The target was the major urinary protein 20-like protein of Marmota marmota marmota.

Target sequence: MKLLLLSLGLTLIWAHTEGTHDAVTSDFDPSKYSGEWYSILLASDQKEKIEENGSMRVFVEYIHALNKSSLGFKFHIIINGVCAEIAFVCDKTEEDGVYSVEYDGHNTFKVLETDYDDYIIFHLINKNNGNTFQLMELYGRAPDVSSELKQKFVNVSEKYGIVKENILDLTTVDRCIQARGG

Starting binder sequence: DDDGRRRKRFPLDDNERREAEKYIRLLFDNLDDGWRLVDEYSYIDDNGRRRYTYIWRNKRGKEVTITLIPPPPR

The predicted pose of the binder on its target:
Amino acid sequence: MKLLLLSLGLTLIWAHTEGTHDAVTSDFDPSKYSGEWYSILLASDQKEKIEENGSMRVFVEYIHALNKSSLGFKFHIIINGVCAEIAFVCDKTEEDGVYSVEYDGHNTFKVLETDYDDYIIFHLINKNNGNTFQLMELYGRAPDVSSELKQKFVNVSEKYGIVKENILDLTTVDRCIQARGG
Amino acid sequence: DDDGRRRKRFPLDDNERREAEKYIRLLFDNLDDGWRLVDEYSYIDDNGRRRYTYIWRNKRGKEVTITLIPPPPR
């Protein structure tokens, strides 16, 4: 009896402390993110990575929960007017809801916010030869989203230190949509 | 019917291989792992467009698939 009560009390204290920091998806279910997506907004504190021909100027097409430890991404990039479809597998890390992938360096990413089936906000940290940068992405199930949701993304990005000038609205550019599903 | 049919694959020429190398350099320039090309081919998609597929693998057995959809010539 006493030992169980102490365990529960200690668990509640630690869960409360740990849960107030970055616990966005403590009950993360990757199958909820499977399917078609569209890249809506893109933000980075290293703007050249998301400008034309930047390695992080990516246009998501599909997310697939492959198994318990892997998440498949399919996206496009444009280099010199050519759409390239990239498919790779992201590995689950030891931290719930955090995935990793090697792409222009080492990336770790997680969901910051989602309303399940309409949008996702991702936060990604890239580490490359001692350099680090942030990337933030707003995905939509439809090719565009409301202005209110776009403003929410801007506000969240600014909290992470990304200025408005480093936020791109991808709905105004070629996203290789015609190349999907081929 | 649609079962058992596979898209015909065509070999790539030297220009097509050089083009693909530009994309792998952009994507993986800072990787320590030896990425090696393990498959390459083209095919005609359901819309009649030629697509160029390249499969790369690293030392840990991770694969990336790159498919190019070139624009029409100018």

All structures and binding effects described here were computed rather than measured.

## Variant 1: Asp45Arg/Arg49Lys

Asp45Arg/Arg49Lys was predicted to make little difference, and the starting design remained the parent, the best design so far on which edits were made. In the binder's first strand, Arg45 lay against target Gly182 as the aspartate had, and added a hydrogen bond to its backbone. In the second strand, Lys49 lost the arginine's hydrogen bond to the backbone of target Gln178. The gain and loss may have cancelled, or neither may have mattered much.

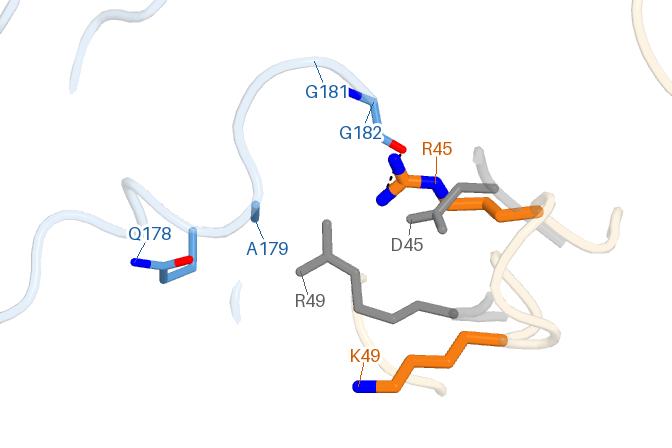
Asp45Arg/Arg49Lys, with old side chains in gray, new ones in orange, and target Gln178, Ala179, Gly181 and Gly182 in blue. Dashes in these pictures mark polar contacts in a single prediction; some don't hold up in repeat predictions, and the text doesn't count them.

## Variant 2: Val64Ile

With Val64Ile installed, the design was expected to be a far superior binder, and it became the parent. Position 64, in the binder's third strand, rested against target Phe88 both before and after. Isoleucine keeps the β-branching that suits a strand and adds one carbon, which probably filled the space beside the aromatic ring more completely.

Contacts also shifted elsewhere and may have contributed. Binder Phe28 met target Asp104, while binder Asp29 gained a salt bridge to target Lys49 and a backbone hydrogen bond to target Asp104. Binder Leu27 and Arg49 parted from target Ile86 and Gln178, respectively.

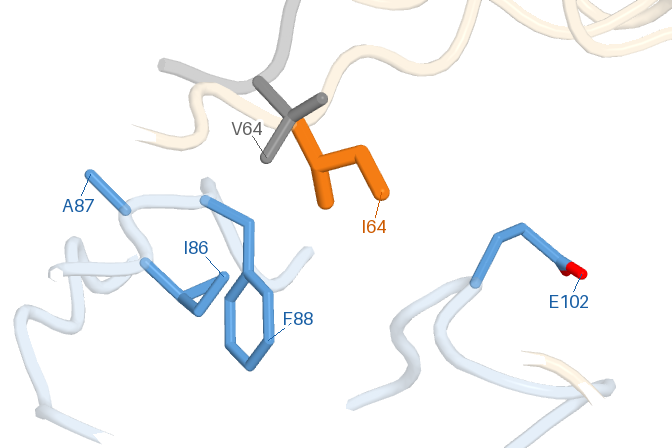
Val64Ile beside target Ile86, Ala87, Phe88 and Glu102.

## Variant 3: Arg5Tyr/Thr67Val

The Arg5Tyr/Thr67Val variant was predicted to associate with the target less readily than the parent and was discarded. Neither residue at binder loop position 5 made a lasting target contact. In the third strand, Val67 kept the threonine's main-chain hydrogen bond with target Glu85 and also pressed against that residue. This made position 67 the likelier cause, although the pair alone could not establish it.

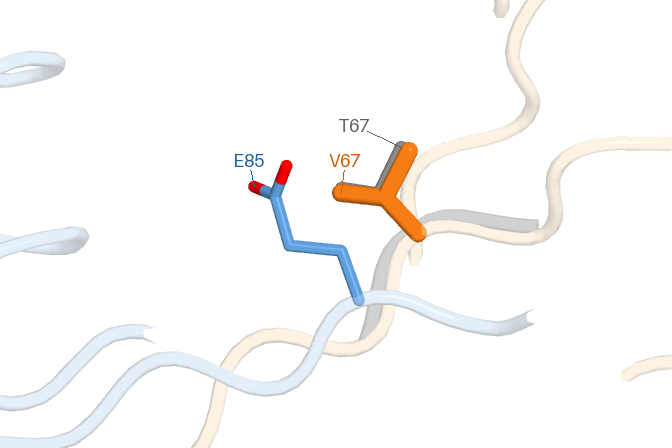
Thr67Val beside target Glu85.

## Variant 4: Asp3Ser/Arg5Tyr

Our calculations indicated that Asp3Ser/Arg5Tyr was neutral toward complex formation, so the parent was retained. The edits removed two opposite charges from the binder's N-terminal loop, at positions that engaged the target consistently neither before nor after.

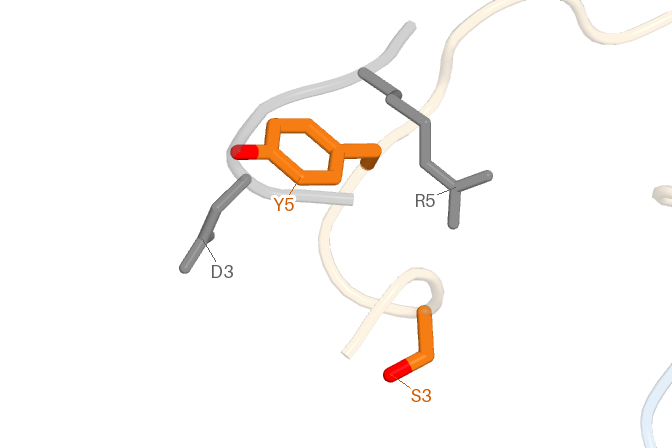
Asp3Ser/Arg5Tyr, with the old binder overlaid on the new pose and no target residue near enough to draw.

## Variant 5: Thr67Asn/Ile69Lys

Thr67Asn/Ile69Lys was predicted to reduce affinity sharply relative to the parent and was dropped. Binder Asn67 preserved the main-chain hydrogen bond with target Glu85. Just beyond the third strand, however, Lys69 lost the isoleucine's main-chain bond with target Cys83 and only grazed target Cys83, Ala179 and Gly182. Binder Asp29 also lost its contacts with target Lys49 and Asp104, while binder Leu68 gained one with target Ala84.

A charged lysine may have suited this largely nonpolar patch poorly, and asparagine favors strands less than threonine does. The two effects were not separated.

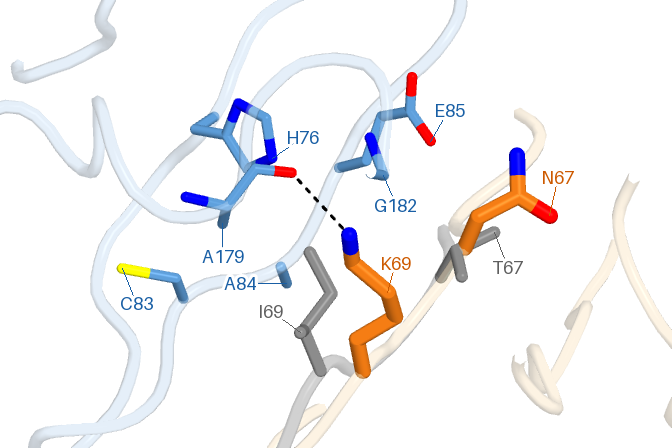
Thr67Asn/Ile69Lys with target His76, Cys83, Ala84, Glu85, Ala179 and Gly182.

## Variant 6: Thr67Val

For Thr67Val alone, the computed strength of binding fell, and the edit was not kept. The main-chain hydrogen bond to target Glu85 survived, so no lost contact explained the result. Valine resembles threonine in shape but has a methyl in place of the hydroxyl, which may be a poorer neighbor for a charged glutamate.

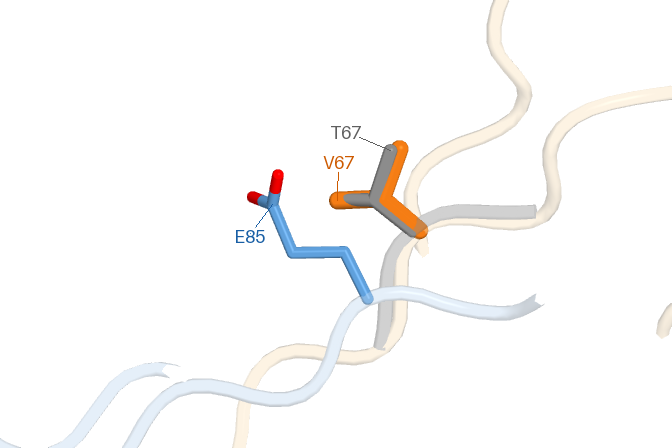
Thr67Val next to target Glu85.

## Variant 7: Asp3Ser

Asp3Ser was predicted to be neither a gain nor a loss, and the parent stood. Neither aspartate nor serine held a stable target contact from this loop position, in keeping with variant 4.

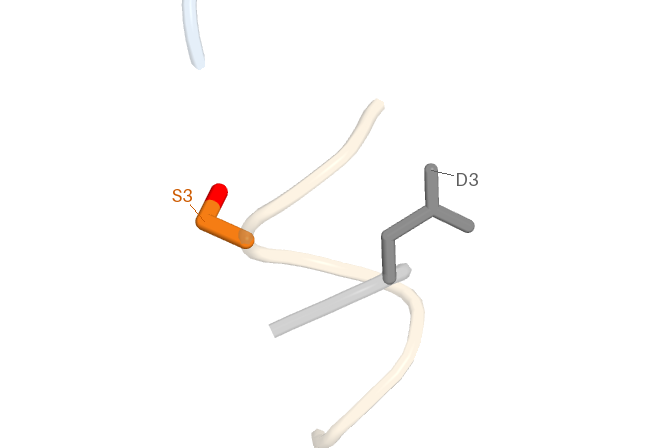
Asp3Ser, with the old binder superimposed on the new pose and no target residue within drawing range.

## Variant 8: Arg6Asn/Asp45Ala

With Arg6Asn/Asp45Ala in place, the design was modelled as a better binder, and both edits joined Val64Ile in the new parent. Binder loop position 6 had no persistent target contact in either form. In the first strand, Ala45 only brushed target Gly182, against which the aspartate had rested. These contacts did not explain the gain, and neither edit was tested alone.

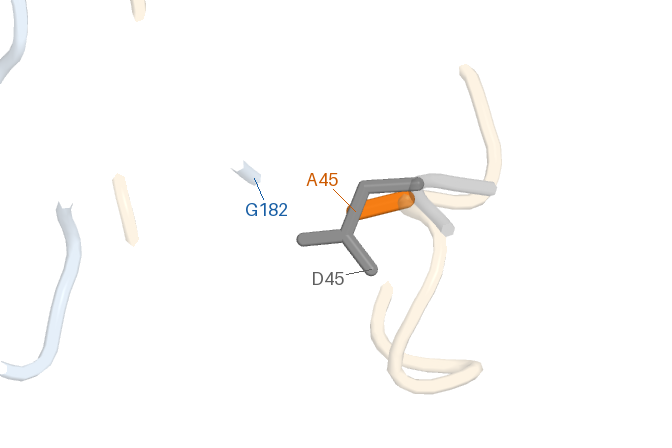
Asp45Ala near target Gly182.

## Variant 9: Arg5Tyr/Thr67Val

Rebuilt on the new parent, the Arg5Tyr/Thr67Val variant was predicted to associate far less readily than that parent and was set aside. Binder position 5 again made no regular contact, and Val67 maintained the backbone pairing with target Glu85. Loss of the threonine hydroxyl remained a plausible cause, but the contacts did not account for the size of the penalty.

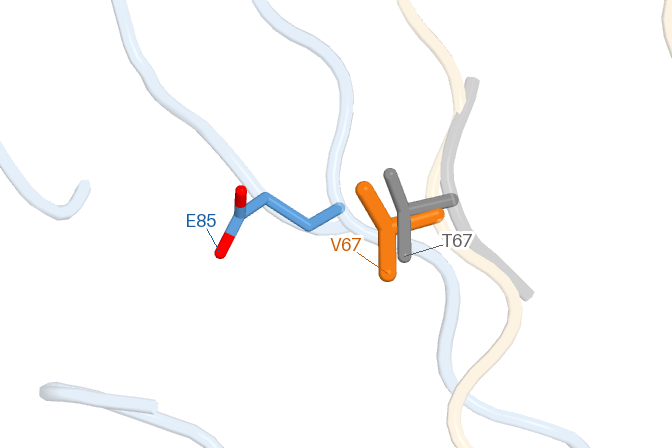
Thr67Val with target Glu85.

## Variant 10: Tyr23Leu

Our calculations indicated that Tyr23Leu neither favored nor disfavored complex formation, and it was not adopted. In the binder's helix, Tyr23 had touched target Ile79 and Ala84, whereas leucine reached only Ile79. A smaller hydrophobic side chain apparently sufficed in this background.

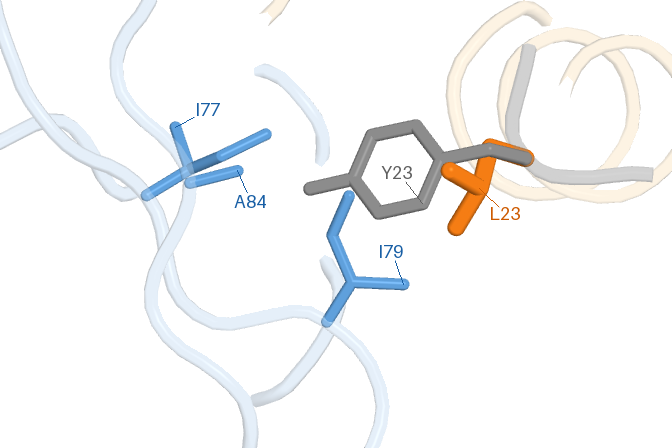
Tyr23Leu with target Ile77, Ile79 and Ala84.

## Variant 11: Arg5Tyr

Arg5Tyr was predicted to preserve the parent's affinity and was not carried forward. Neither side chain settled on the target from this loop position. The result supported Thr67Val as the main source of the loss in variant 9.

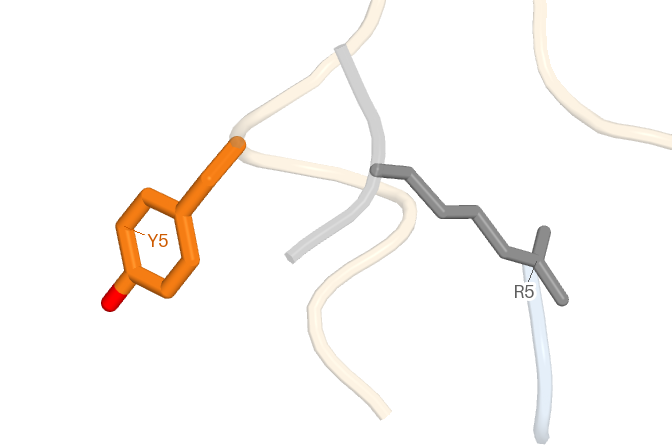
Arg5Tyr, with the old binder overlaid on the new pose and no target residue close enough to show.

## Variant 12: Asp3Ser/Thr67Val

For Asp3Ser/Thr67Val, the computed strength of binding persisted, and the parent was unchanged. Binder Ser3 made a new, glancing contact with target Glu85, while Val67 kept its main-chain bond and also lay against that glutamate. Binder Arg7 and Arg51 lost hydrogen bonds to the backbones of target Gly182 and Ala179, respectively. Removing a negative charge near target Glu85 may have offset the cost of valine, although Asp3Ser had shown no benefit on the previous parent.

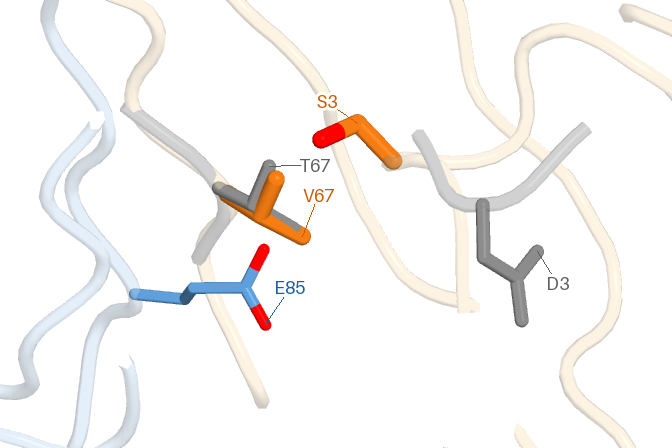
Asp3Ser/Thr67Val around target Glu85.

## Variant 13: Lys59Arg

Lys59Arg was predicted to be an even exchange and was not retained. It conserved the positive charge at a binder loop position where neither residue had a regular partner on the target.

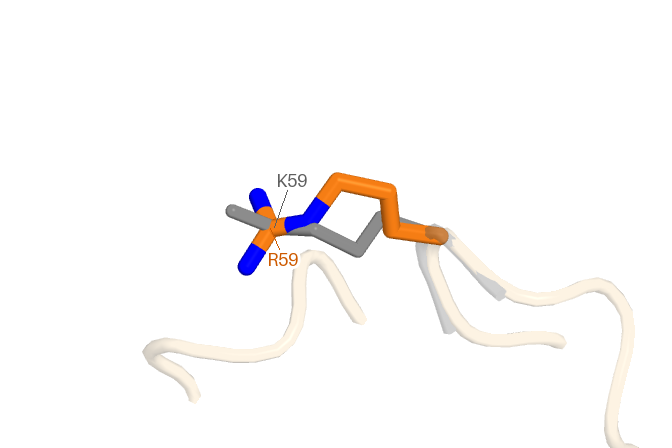
Lys59Arg, with no target residue near enough to draw.

## Variant 14: Leu26Ile/Thr67Val

With Leu26Ile/Thr67Val installed, the design was expected to bind far more weakly than the parent and was rejected. Helix position 26 still touched target Ile79, and Val67 still paired with target Glu85. Elsewhere, binder Arg7 and Asn30 lost hydrogen bonds to target Gly182 and Asn128, respectively, and binder Lys62 separated from target Glu102. Isoleucine suits a helix less well than leucine, but its share of the loss was not isolated.

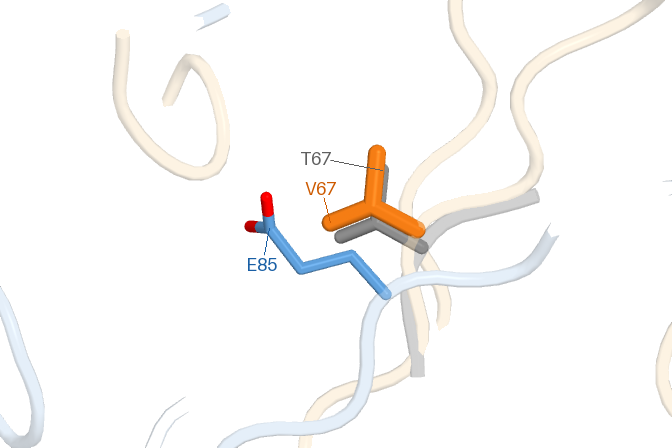
Thr67Val alongside target Glu85.

## Variant 15: Thr67Val

The single Thr67Val variant was predicted to associate much less readily than the current parent, which was kept. The backbone pairing with target Glu85 held, but binder Arg7 lost its hydrogen bond to target Gly182. That bond had also been absent in the neutral variant 12, so it was an incomplete explanation. Valine alone was evidently enough to produce a large loss like those of variants 9 and 14.

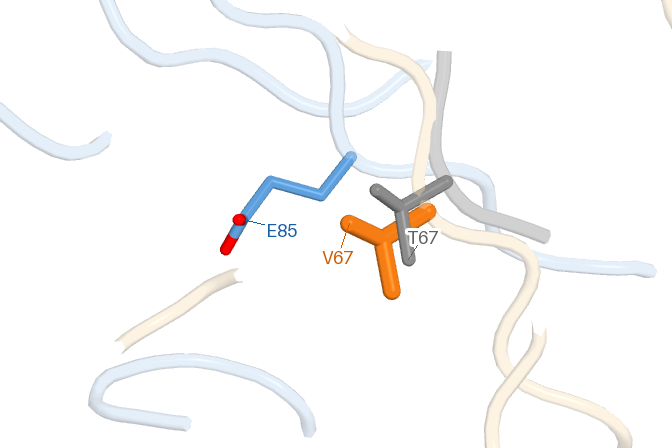
Thr67Val and the neighboring target Glu85.

## Variant 16: Asp33Glu/Trp35Phe

Our calculations indicated that Asp33Glu/Trp35Phe disfavored complex formation, and neither loop edit was kept. Binder Asp33 had sat near the like-charged target Glu102, whereas Glu33 made no lasting contact. Phe35 lay against that target glutamate as tryptophan had. However, binder Asp29 lost its backbone hydrogen bond to target Asp104, and binder Lys62 lost contact with target Glu102. The smaller ring or the longer acid may have unsettled the loop enough to outweigh any relief of repulsion.

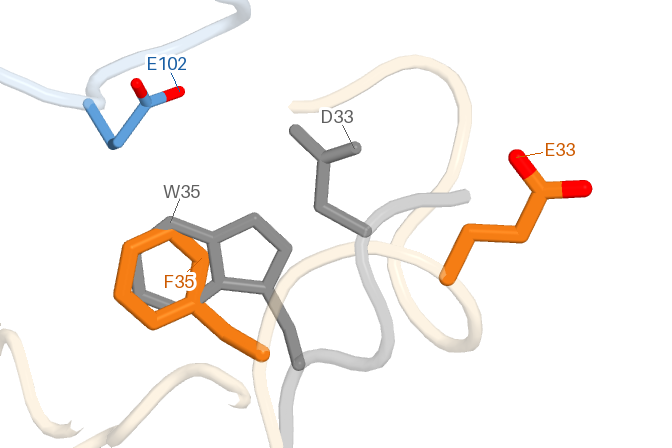
Asp33Glu/Trp35Phe near target Glu102.

## Variant 17: Arg5Tyr/Tyr23Leu

Compared with the parent, Arg5Tyr/Tyr23Leu was predicted to reduce affinity and was not adopted. Binder position 5 remained unengaged, and Leu23 again touched target Ile79 but not Ala84. This time binder Leu26 also lost its contact with target Ile79. Each edit had been neutral alone, so the thinner hydrophobic packing may have mattered, although the contacts did not show how Tyr5 contributed.

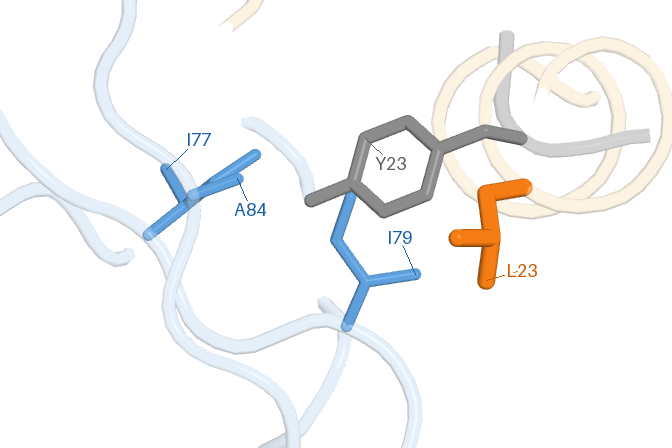
Tyr23Leu beside target Ile77, Ile79 and Ala84.

## The final design and the target's preferences

The best design was variant 8, which carried Arg6Asn/Asp45Ala/Val64Ile. It was predicted to bind far better than the starting design, and its interface was modelled with confidence.

Final binder sequence: DDDGRNRKRFPLDDNERREAEKYIRLLFDNLDDGWRLVDEYSYIADNGRRRYTYIWRNKRGKEITITLIPPPPR

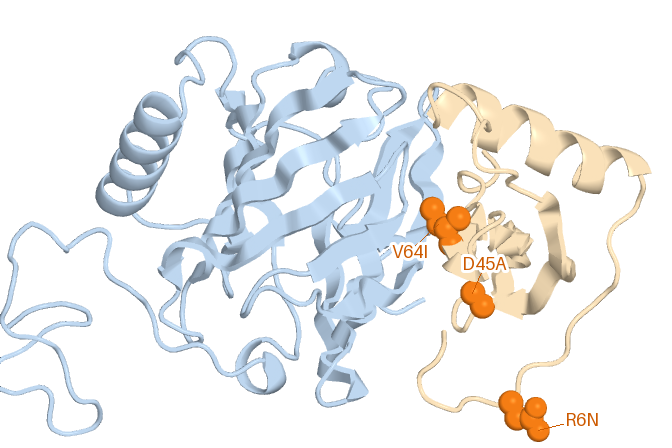
The final complex, with the target in pale blue, the binder in pale orange and the Arg6Asn/Asp45Ala/Val64Ile side chains as orange spheres.

The predictions favored a binder that paired its backbone with a target strand, through binder Thr65, Thr67 and Ile69 opposite target Ala87, Glu85 and Cys83. The clearest side-chain preference was for isoleucine over valine at binder position 64, against target Phe88. Position 67 was best served by the polar, β-branched threonine, since valine was costly except alongside Asp3Ser. Position 69 probably needed to stay hydrophobic, although lysine was tested only together with Asn67.

Beside this strand, hydrophobic binder residues 23, 26 and 27 covered target Ile79, and binder Leu27 and Phe28 met target Tyr103. Leucine could replace binder Tyr23 alone, but not in combination with Arg5Tyr. Complementary charges completed the modelled interface, with binder Asp1, Asp29, Arg60 and Lys62 bridging to target Lys74, Lys49, Glu102 and Asp91, respectively, though none of these was edited.

Single edits at binder positions 3, 5 and 59 made little difference, while Asn6 and Ala45 were favored as a pair for reasons that remained unclear. The predictions argued against Thr67Val, Thr67Asn/Ile69Lys and Asp33Glu/Trp35Phe, and for keeping the backbone pairing and the hydrophobic cover over target Ile79 and Phe88 intact.